Substitutions in a minibinder against a MoaD/ThiS family protein

The target was a MoaD/ThiS family protein from Chitinophagaceae, a member of a family of small sulfur carriers.

Target sequence: MTDTLTIRCFGQLTELLGGDKLVMPIVSDSDELLRSLINKYPFLLTTKFIVSIDRKVIRTKTQLTSESEIAIMPPFSGG

Starting minibinder, 67 residues: MSVYEYLRILLKKIMNDEKLLQPETVDTIEENYNMYGGRLIDSEKERAEIRRLIREAKAKAEAAANQ

This is the structural model for those sequences.
């Protein structure tokens, strides 16, 4: 069964999350994705990160498919 | 646990531990809340409580930094 999605991890998040890829059960949208990530990795609540879907930083609830390209990364802009 | 419960517990914990009560930690929690966390909480009552706890944590962190 291909009921999973893959999240690519970049920067220091690779070390924090244990690799350059996370595999999770498929979810329908970005809010469910974030809920799943926070439930599995509660330290994300104190970590600076952004999520993109199909190379676009998510700002609102976004639908997902098995074709969606999902990434989690540190913010690239900073002080 | 829900995102609300994680945030509530986290904010209470950092306010009770001087080592955890850092301005940059509270700022990160607030940024994450504004970016996505608030949308993950379905109840306005619960969102209001988290916003109150963030304000309280910010005030405590600023007071500690001024001492």
């Amino acid at each position: 069964m291909t009921d999973t999605l893959t999240i690519r991890c970049f920067g220091q998040l690779t070390e924090l999350l244990g690799g350059d890829k996370l595999v999770m059960p498929i979810v329908s949208d970005s809010d469910e994705l974030l809920r799943s990530l926070i439930n599995k990795y509660p330290f994300l609540l104190t970590t600076k990160f952004i999520v993109s879907i199909d190379r676009k930083v998510i700002r609102t609830k976004t639908q997902l498919t098995s074709e969606s390209e999902i990434a989690i990364m540190p913010p690239f802009s900073g002080g | 646990m829900s995102v609300y419960e994680y945030l509530r517990i986290l904010l209470k914990k950092i306010m009770n531990d001087e080592k955890l009560l850092q301005p940059e930690t509270v700022d990160t929690i607030e940024e994450n809340y504004n970016m996505y966390g608030g949308r993950l909480i379905d109840s306005e009552k619960e969102r209001a409580e988290i916003r109150r706890l963030i304000r309280e944590a910010k005030a405590k962190a600023e007071a500690a930094a001024n001492q």

The site ran from helical target residues, including D31, L34, R35, I38, N39 and L44 to T46, through the T47 to F49 loop and a strand at I50 and V51, to the loop from V57 to K61. The binder faced it with its first two helices. All structures and binding effects here came from a prediction model, and none was measured. Each candidate was built on and compared with the reference, the best design up to that point.

The first candidate, R39W, was far inferior by the score. On binder helix 2, R39 had formed a salt bridge with target D31, hydrogen-bonded to the R59 backbone and rested against T60. Tryptophan kept only the T60 contact, and a new contact between binder M35 and target I50 apparently could not replace the polar interactions.

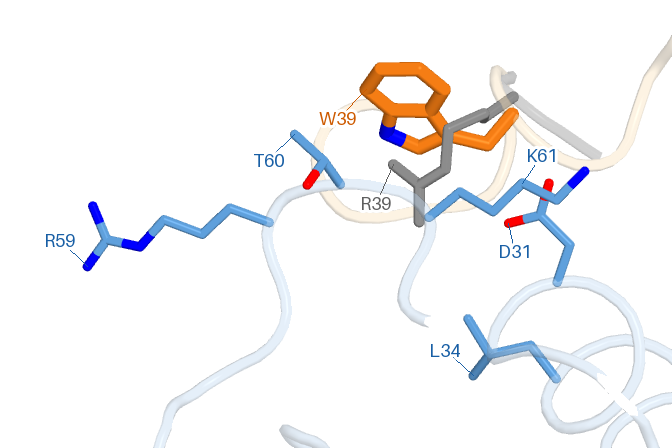
R39W near target D31, R59 and T60, with the old side chain in gray, the new one in orange and target residues in blue. Dashes in these pictures mark polar contacts in a single prediction; a bond that most other predictions lack is treated as absent in the text.

T25S, also on helix 2, strongly reduced predicted binding. Threonine had only grazed target T46, and serine made no lasting contact. Binder Y6 also lost its hydrogen bond to target N39, and binder L10 its contact with L45. Removing one methyl group may have shifted the binder, though the local contact hardly explains so large an effect.

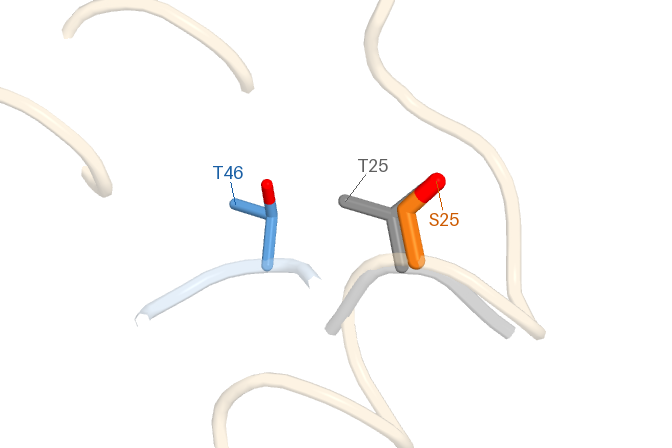
T25S beside target T46.

M1Y/L40E was predicted to be highly deleterious, and the model could not place the binder with confidence. Binder M1 had merely brushed target N39, whereas L40 had lain against D31, L34 and R35. A carboxylate beside D31 and a leucine is the likelier culprit, but the substitutions were not separated.

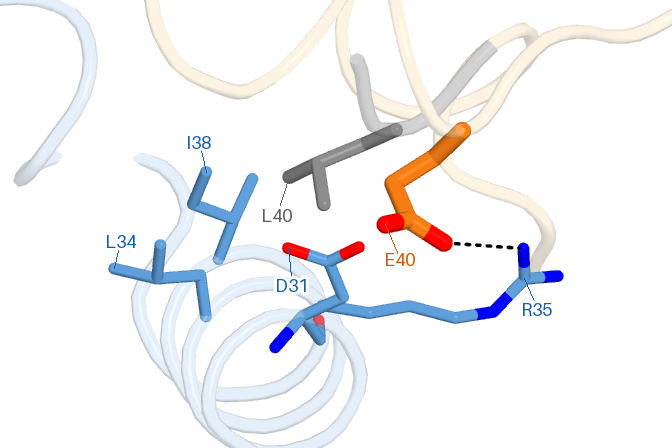
L40E among target D31, L34, R35 and I38.

L7K had a large negative predicted effect and left no reliable binding mode. On helix 1, L7 had made a nonpolar contact with target L45, where a charged lysine was presumably costly to bury.

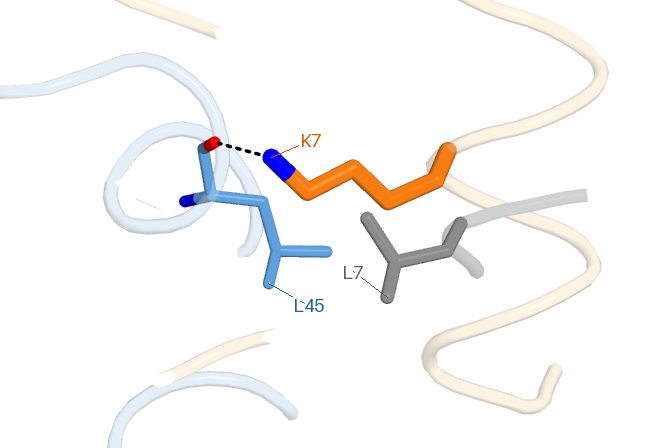
L7K beside target L45.

T28I was superior by the score and became the reference. This helix 2 position touched target T46, T47 and K48 both before and after. Isoleucine keeps threonine's beta branch but replaces its hydroxyl with hydrocarbon, so it probably covered the same patch more snugly.

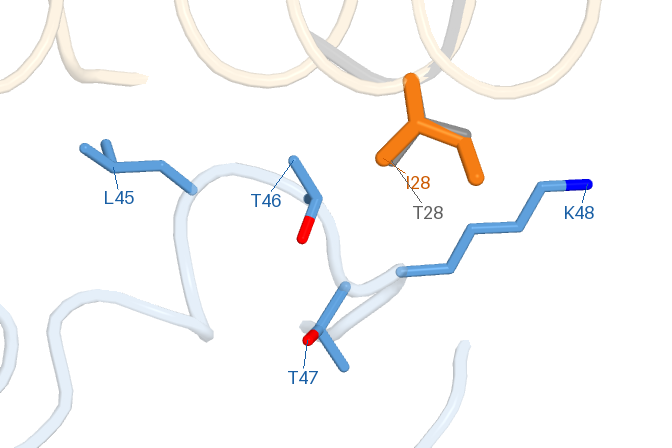
T28I against target T46, T47 and K48.

With I29D/Y36F, predicted binding fell sharply and the pose became uncertain. Binder I29 had rested on target T46, and Y36 on L34, I38 and F49. The pair put a charge into a packing position and removed the tyrosine hydroxyl, and either could have contributed.

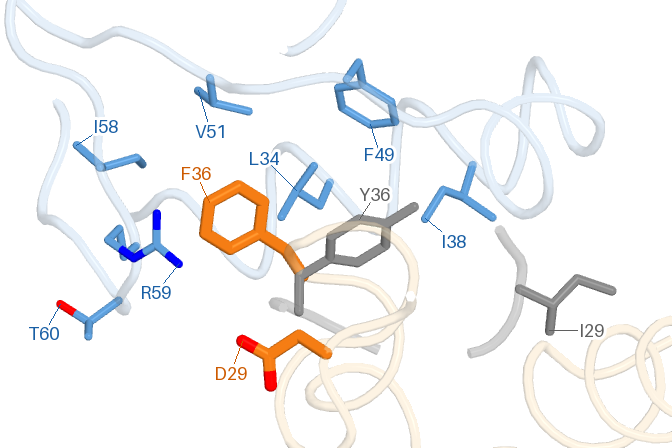
Y36F and I29D, with target L34, I38, F49 and I58 among the residues drawn.

R39E/L40V was far inferior by the score, again without a dependable pose. Glutamate would set a negative charge against target D31, formerly arginine's salt-bridge partner, while valine would reach less far toward D31, L34 and R35. Repulsion is plausible, but its share of the loss is unknown.

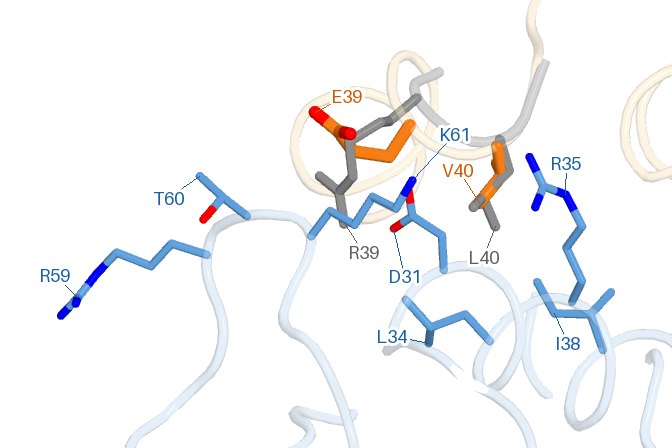
R39E/L40V laid onto the earlier design's pose, near target D31, L34, R35 and T60.

Y6H/R39K was predicted to be about neutral and was not carried forward. Binder H6 preserved tyrosine's hydrogen bond to target N39 and its contacts with N39 and P42, and added I38, while binder Y36 traded I38 for I58. K39 lost the T60 contact but kept the D31 salt bridge, suggesting that positive charge was the main requirement there.

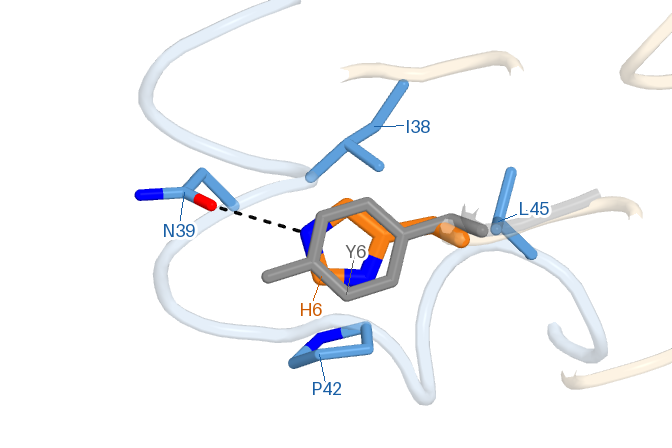
Y6H beside target I38, N39 and P42.

R39Q greatly reduced predicted binding. Glutamine still hydrogen-bonded to target D31, but the salt bridge and T60 contact were gone. Binder Y36 again moved from I38 to I58, and Y6 gained a bond to the N39 backbone. A neutral hydrogen bond seemed a poor replacement for the charge pair.

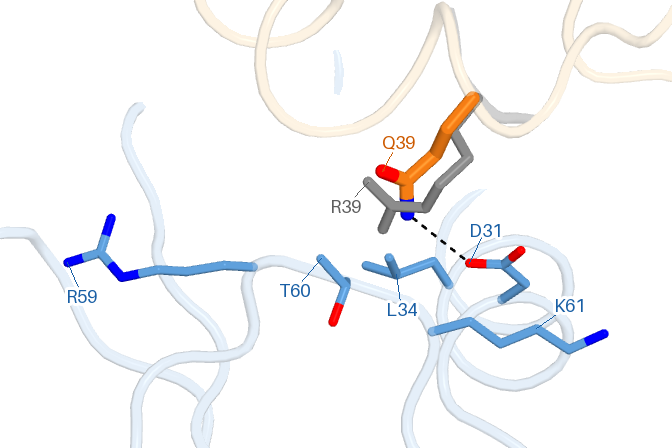
R39Q near target D31, R59 and T60.

The predicted effect of N32S was strongly negative. From helix 2, N32 had hydrogen-bonded to the target backbone at L44, L45 and T47. The shorter serine touched L45 and kept only that bond. Binder Y6 lost its hold on N39 and L10 on L45, although Y36 and L40 gained hydrogen bonds. The amide's reach and its ability to bridge several backbone groups probably helped seat the binder.

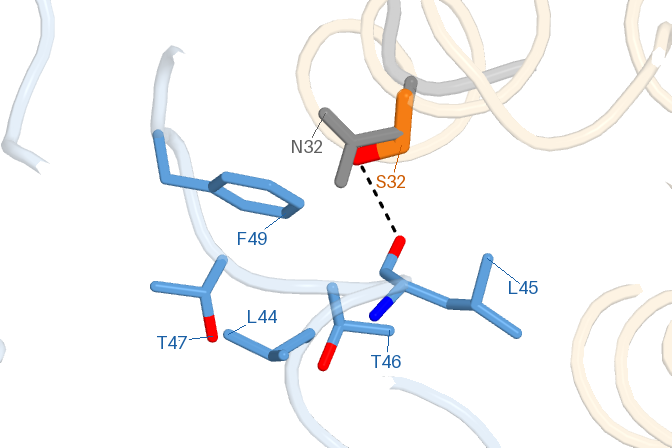
N32S beside target L44, L45 and T47.

I28Y was predicted to be very deleterious and gave no trustworthy pose. Isoleucine had fitted against target T46, T47 and K48, and the long, rigid aromatic side chain was probably too bulky for that space.

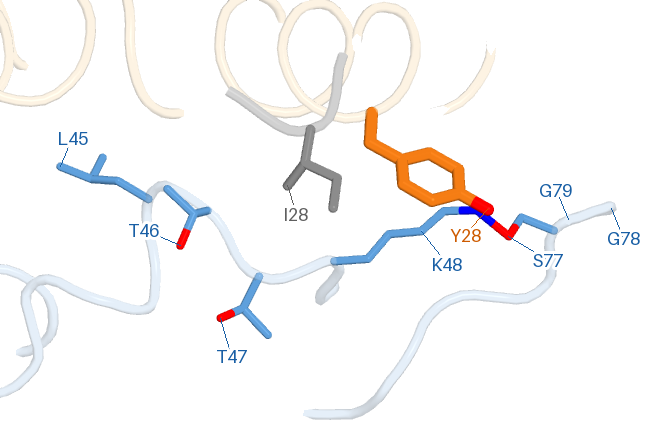
I28Y near target T46, T47 and K48, with S77 to G79 also drawn.

Y36L was inferior by the score. Leucine retained tyrosine's contacts with target L34 and I38 but lost F49, which binder M35 now touched. The smaller aliphatic side chain probably filled this hydrophobic patch less completely.

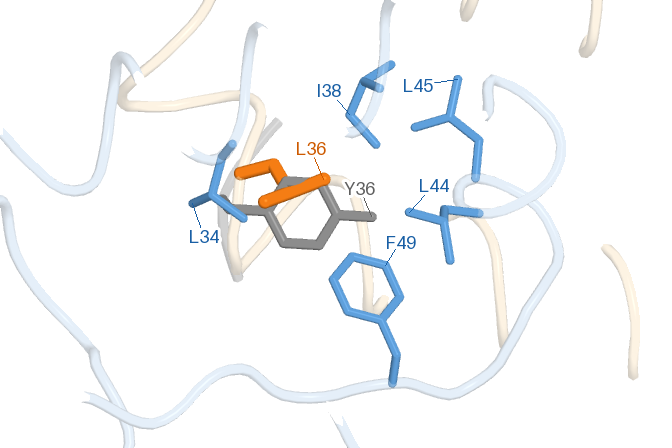
Y36L among target L34, I38 and F49.

Y36L/L40F cut predicted binding drastically, and the binder had no convincing placement. Since Y36L alone had cost less, the extra loss pointed to phenylalanine, at least in this pairing. Its ring may not have fitted where L40 had met target D31, L34 and R35.

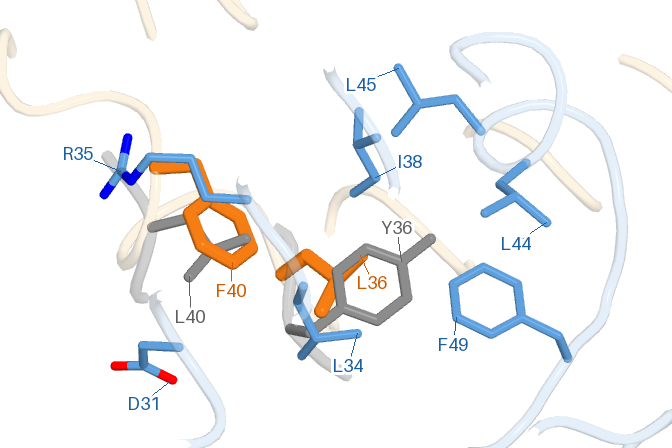
Y36L/L40F near target D31, L34, R35, I38 and F49.

For E31P/Y36W, the predicted effect was large and negative. Binder W36 kept target L34, I38 and F49 and added L45, while binder position 31 had no stable target contact before or after. The contacts do not explain the loss. Proline may have distorted helix 2, so tryptophan could not be judged on its own.

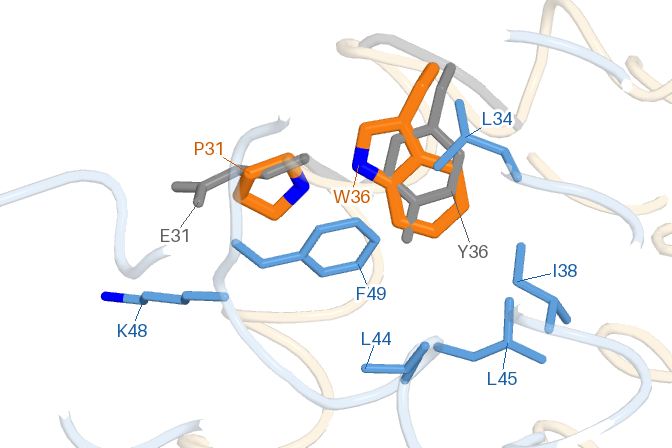
Y36W and E31P, with target L34, I38, L45, K48 and F49.

Y6R/T25L improved predicted binding and became the reference. Binder R6 kept tyrosine's hydrogen bond to target N39, added one to its backbone, and lay against P42 and L45. L25 made a firm contact with T46, which threonine had only skimmed, and binder Y36 gained a bond to the L44 backbone. Better packing at 25 would agree with the loss seen for serine, but either substitution could have supplied the gain.

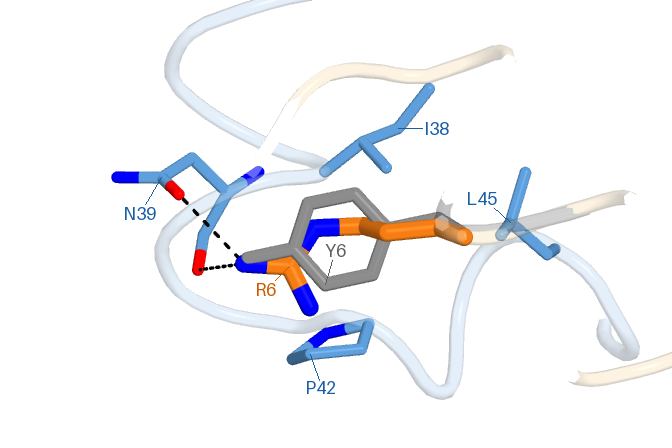
Y6R beside target I38, N39, P42 and L45.

G37L was predicted to be beneficial and was carried forward as the reference. Glycine had made no persistent contact, whereas leucine reached from helix 2 to target I38 and L45. Binder Y36 gave up I38 and its L44 bond, instead touching I50 and hydrogen-bonding to the V51 backbone, and N32 gained a contact with F49. Leucine probably filled a vacant hydrophobic space, and its greater helix propensity may also have helped.

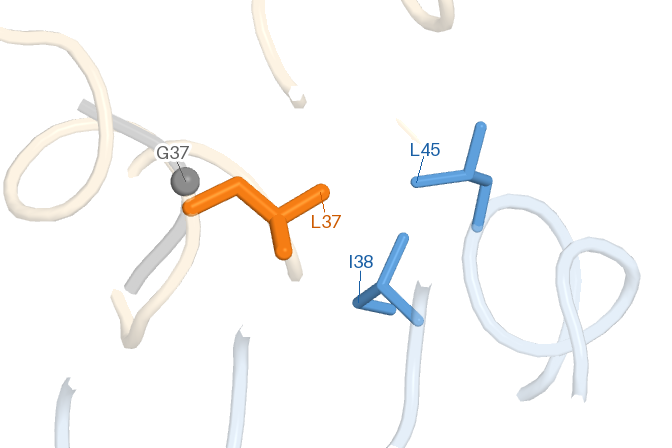
G37L against target I38 and L45.

L40I reduced predicted binding. Isoleucine still met target D31, L34 and R35 and added a hydrogen bond from its backbone to R35. Binder V3 gained I38, but L37 lost L45. Beta branching may have nudged the packing, though the contacts give no clear explanation.

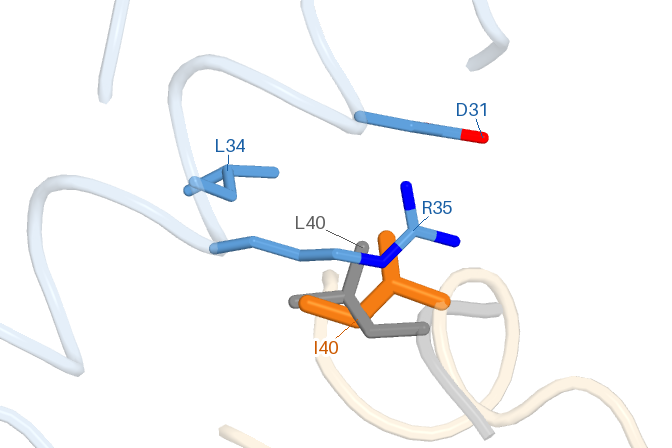
L40I against target D31, L34 and R35.

R39L was much inferior by the score. Leucine only grazed target D31 and R59, losing arginine's salt bridge, backbone hydrogen bond and T60 contact, and binder L7 came away from L45. As with tryptophan and glutamine, the missing positive charge was the likely cause.

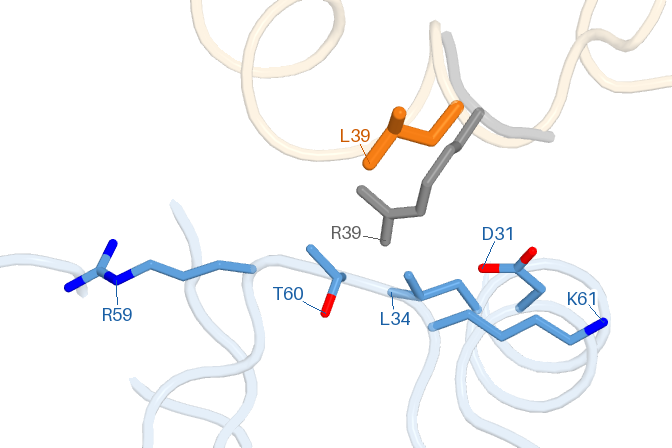
R39L near target D31, R59 and T60.

R6Q/N32M was predicted to be deleterious. Binder Q6 touched target L45 but lost the N39 hydrogen bond. M32 lay against T47, K48 and F49, but its side chain could not make asparagine's bonds to the L44, L45 and T47 backbone. The new packing, and a salt bridge from binder E31 to target K48, apparently did not offset these combined polar losses.

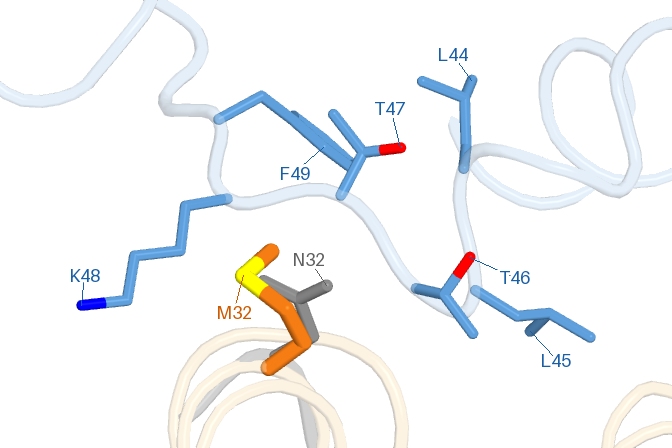
N32M near target L44, L45, T47, K48 and F49.

The best design overall carried Y6R/T25L/T28I/G37L. It was far superior to the start by the score, and its interface was predicted with confidence.

Final sequence: MSVYERLRILLKKIMNDEKLLQPELVDIIEENYNMYLGRLIDSEKERAEIRRLIREAKAKAEAAANQ

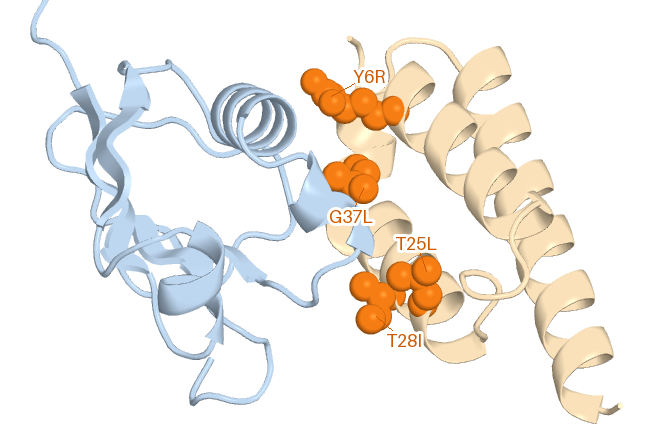
The final complex, with the target in pale blue, the binder in pale orange and side chains that differ from the start as orange spheres.

For this target, the predictions favored nonpolar packing held in place by a few polar anchors. Binder position 39 needed a positive charge facing target D31, supplied by arginine or, in the one pairing tried, lysine. Position 32 favored asparagine against the backbone of L44, L45 and T47. Position 6 appeared to suit a hydrogen-bonding partner for N39, and binder D42, never varied, paired with target R35.

Around target L45 and T46, the preferred surface was aliphatic, with leucines at binder 7, 10 and 25 and isoleucines at 28 and 29, although only 7 and 28 had this preference tested cleanly. Leucine at 37 covered I38 and L45. Tyrosine at 36 combined packing on L34, F49, I50 and I58 with backbone hydrogen bonds to V51 and I58, and leucine was the best residue tried at 40. The predictions argued against a neutral or acidic residue at 39, serine at 25 or 32, lysine at 7 and tyrosine at 28. Paired substitutions also cautioned, less conclusively, against acids at 29 or 40, phenylalanine at 40 and proline within helix 2.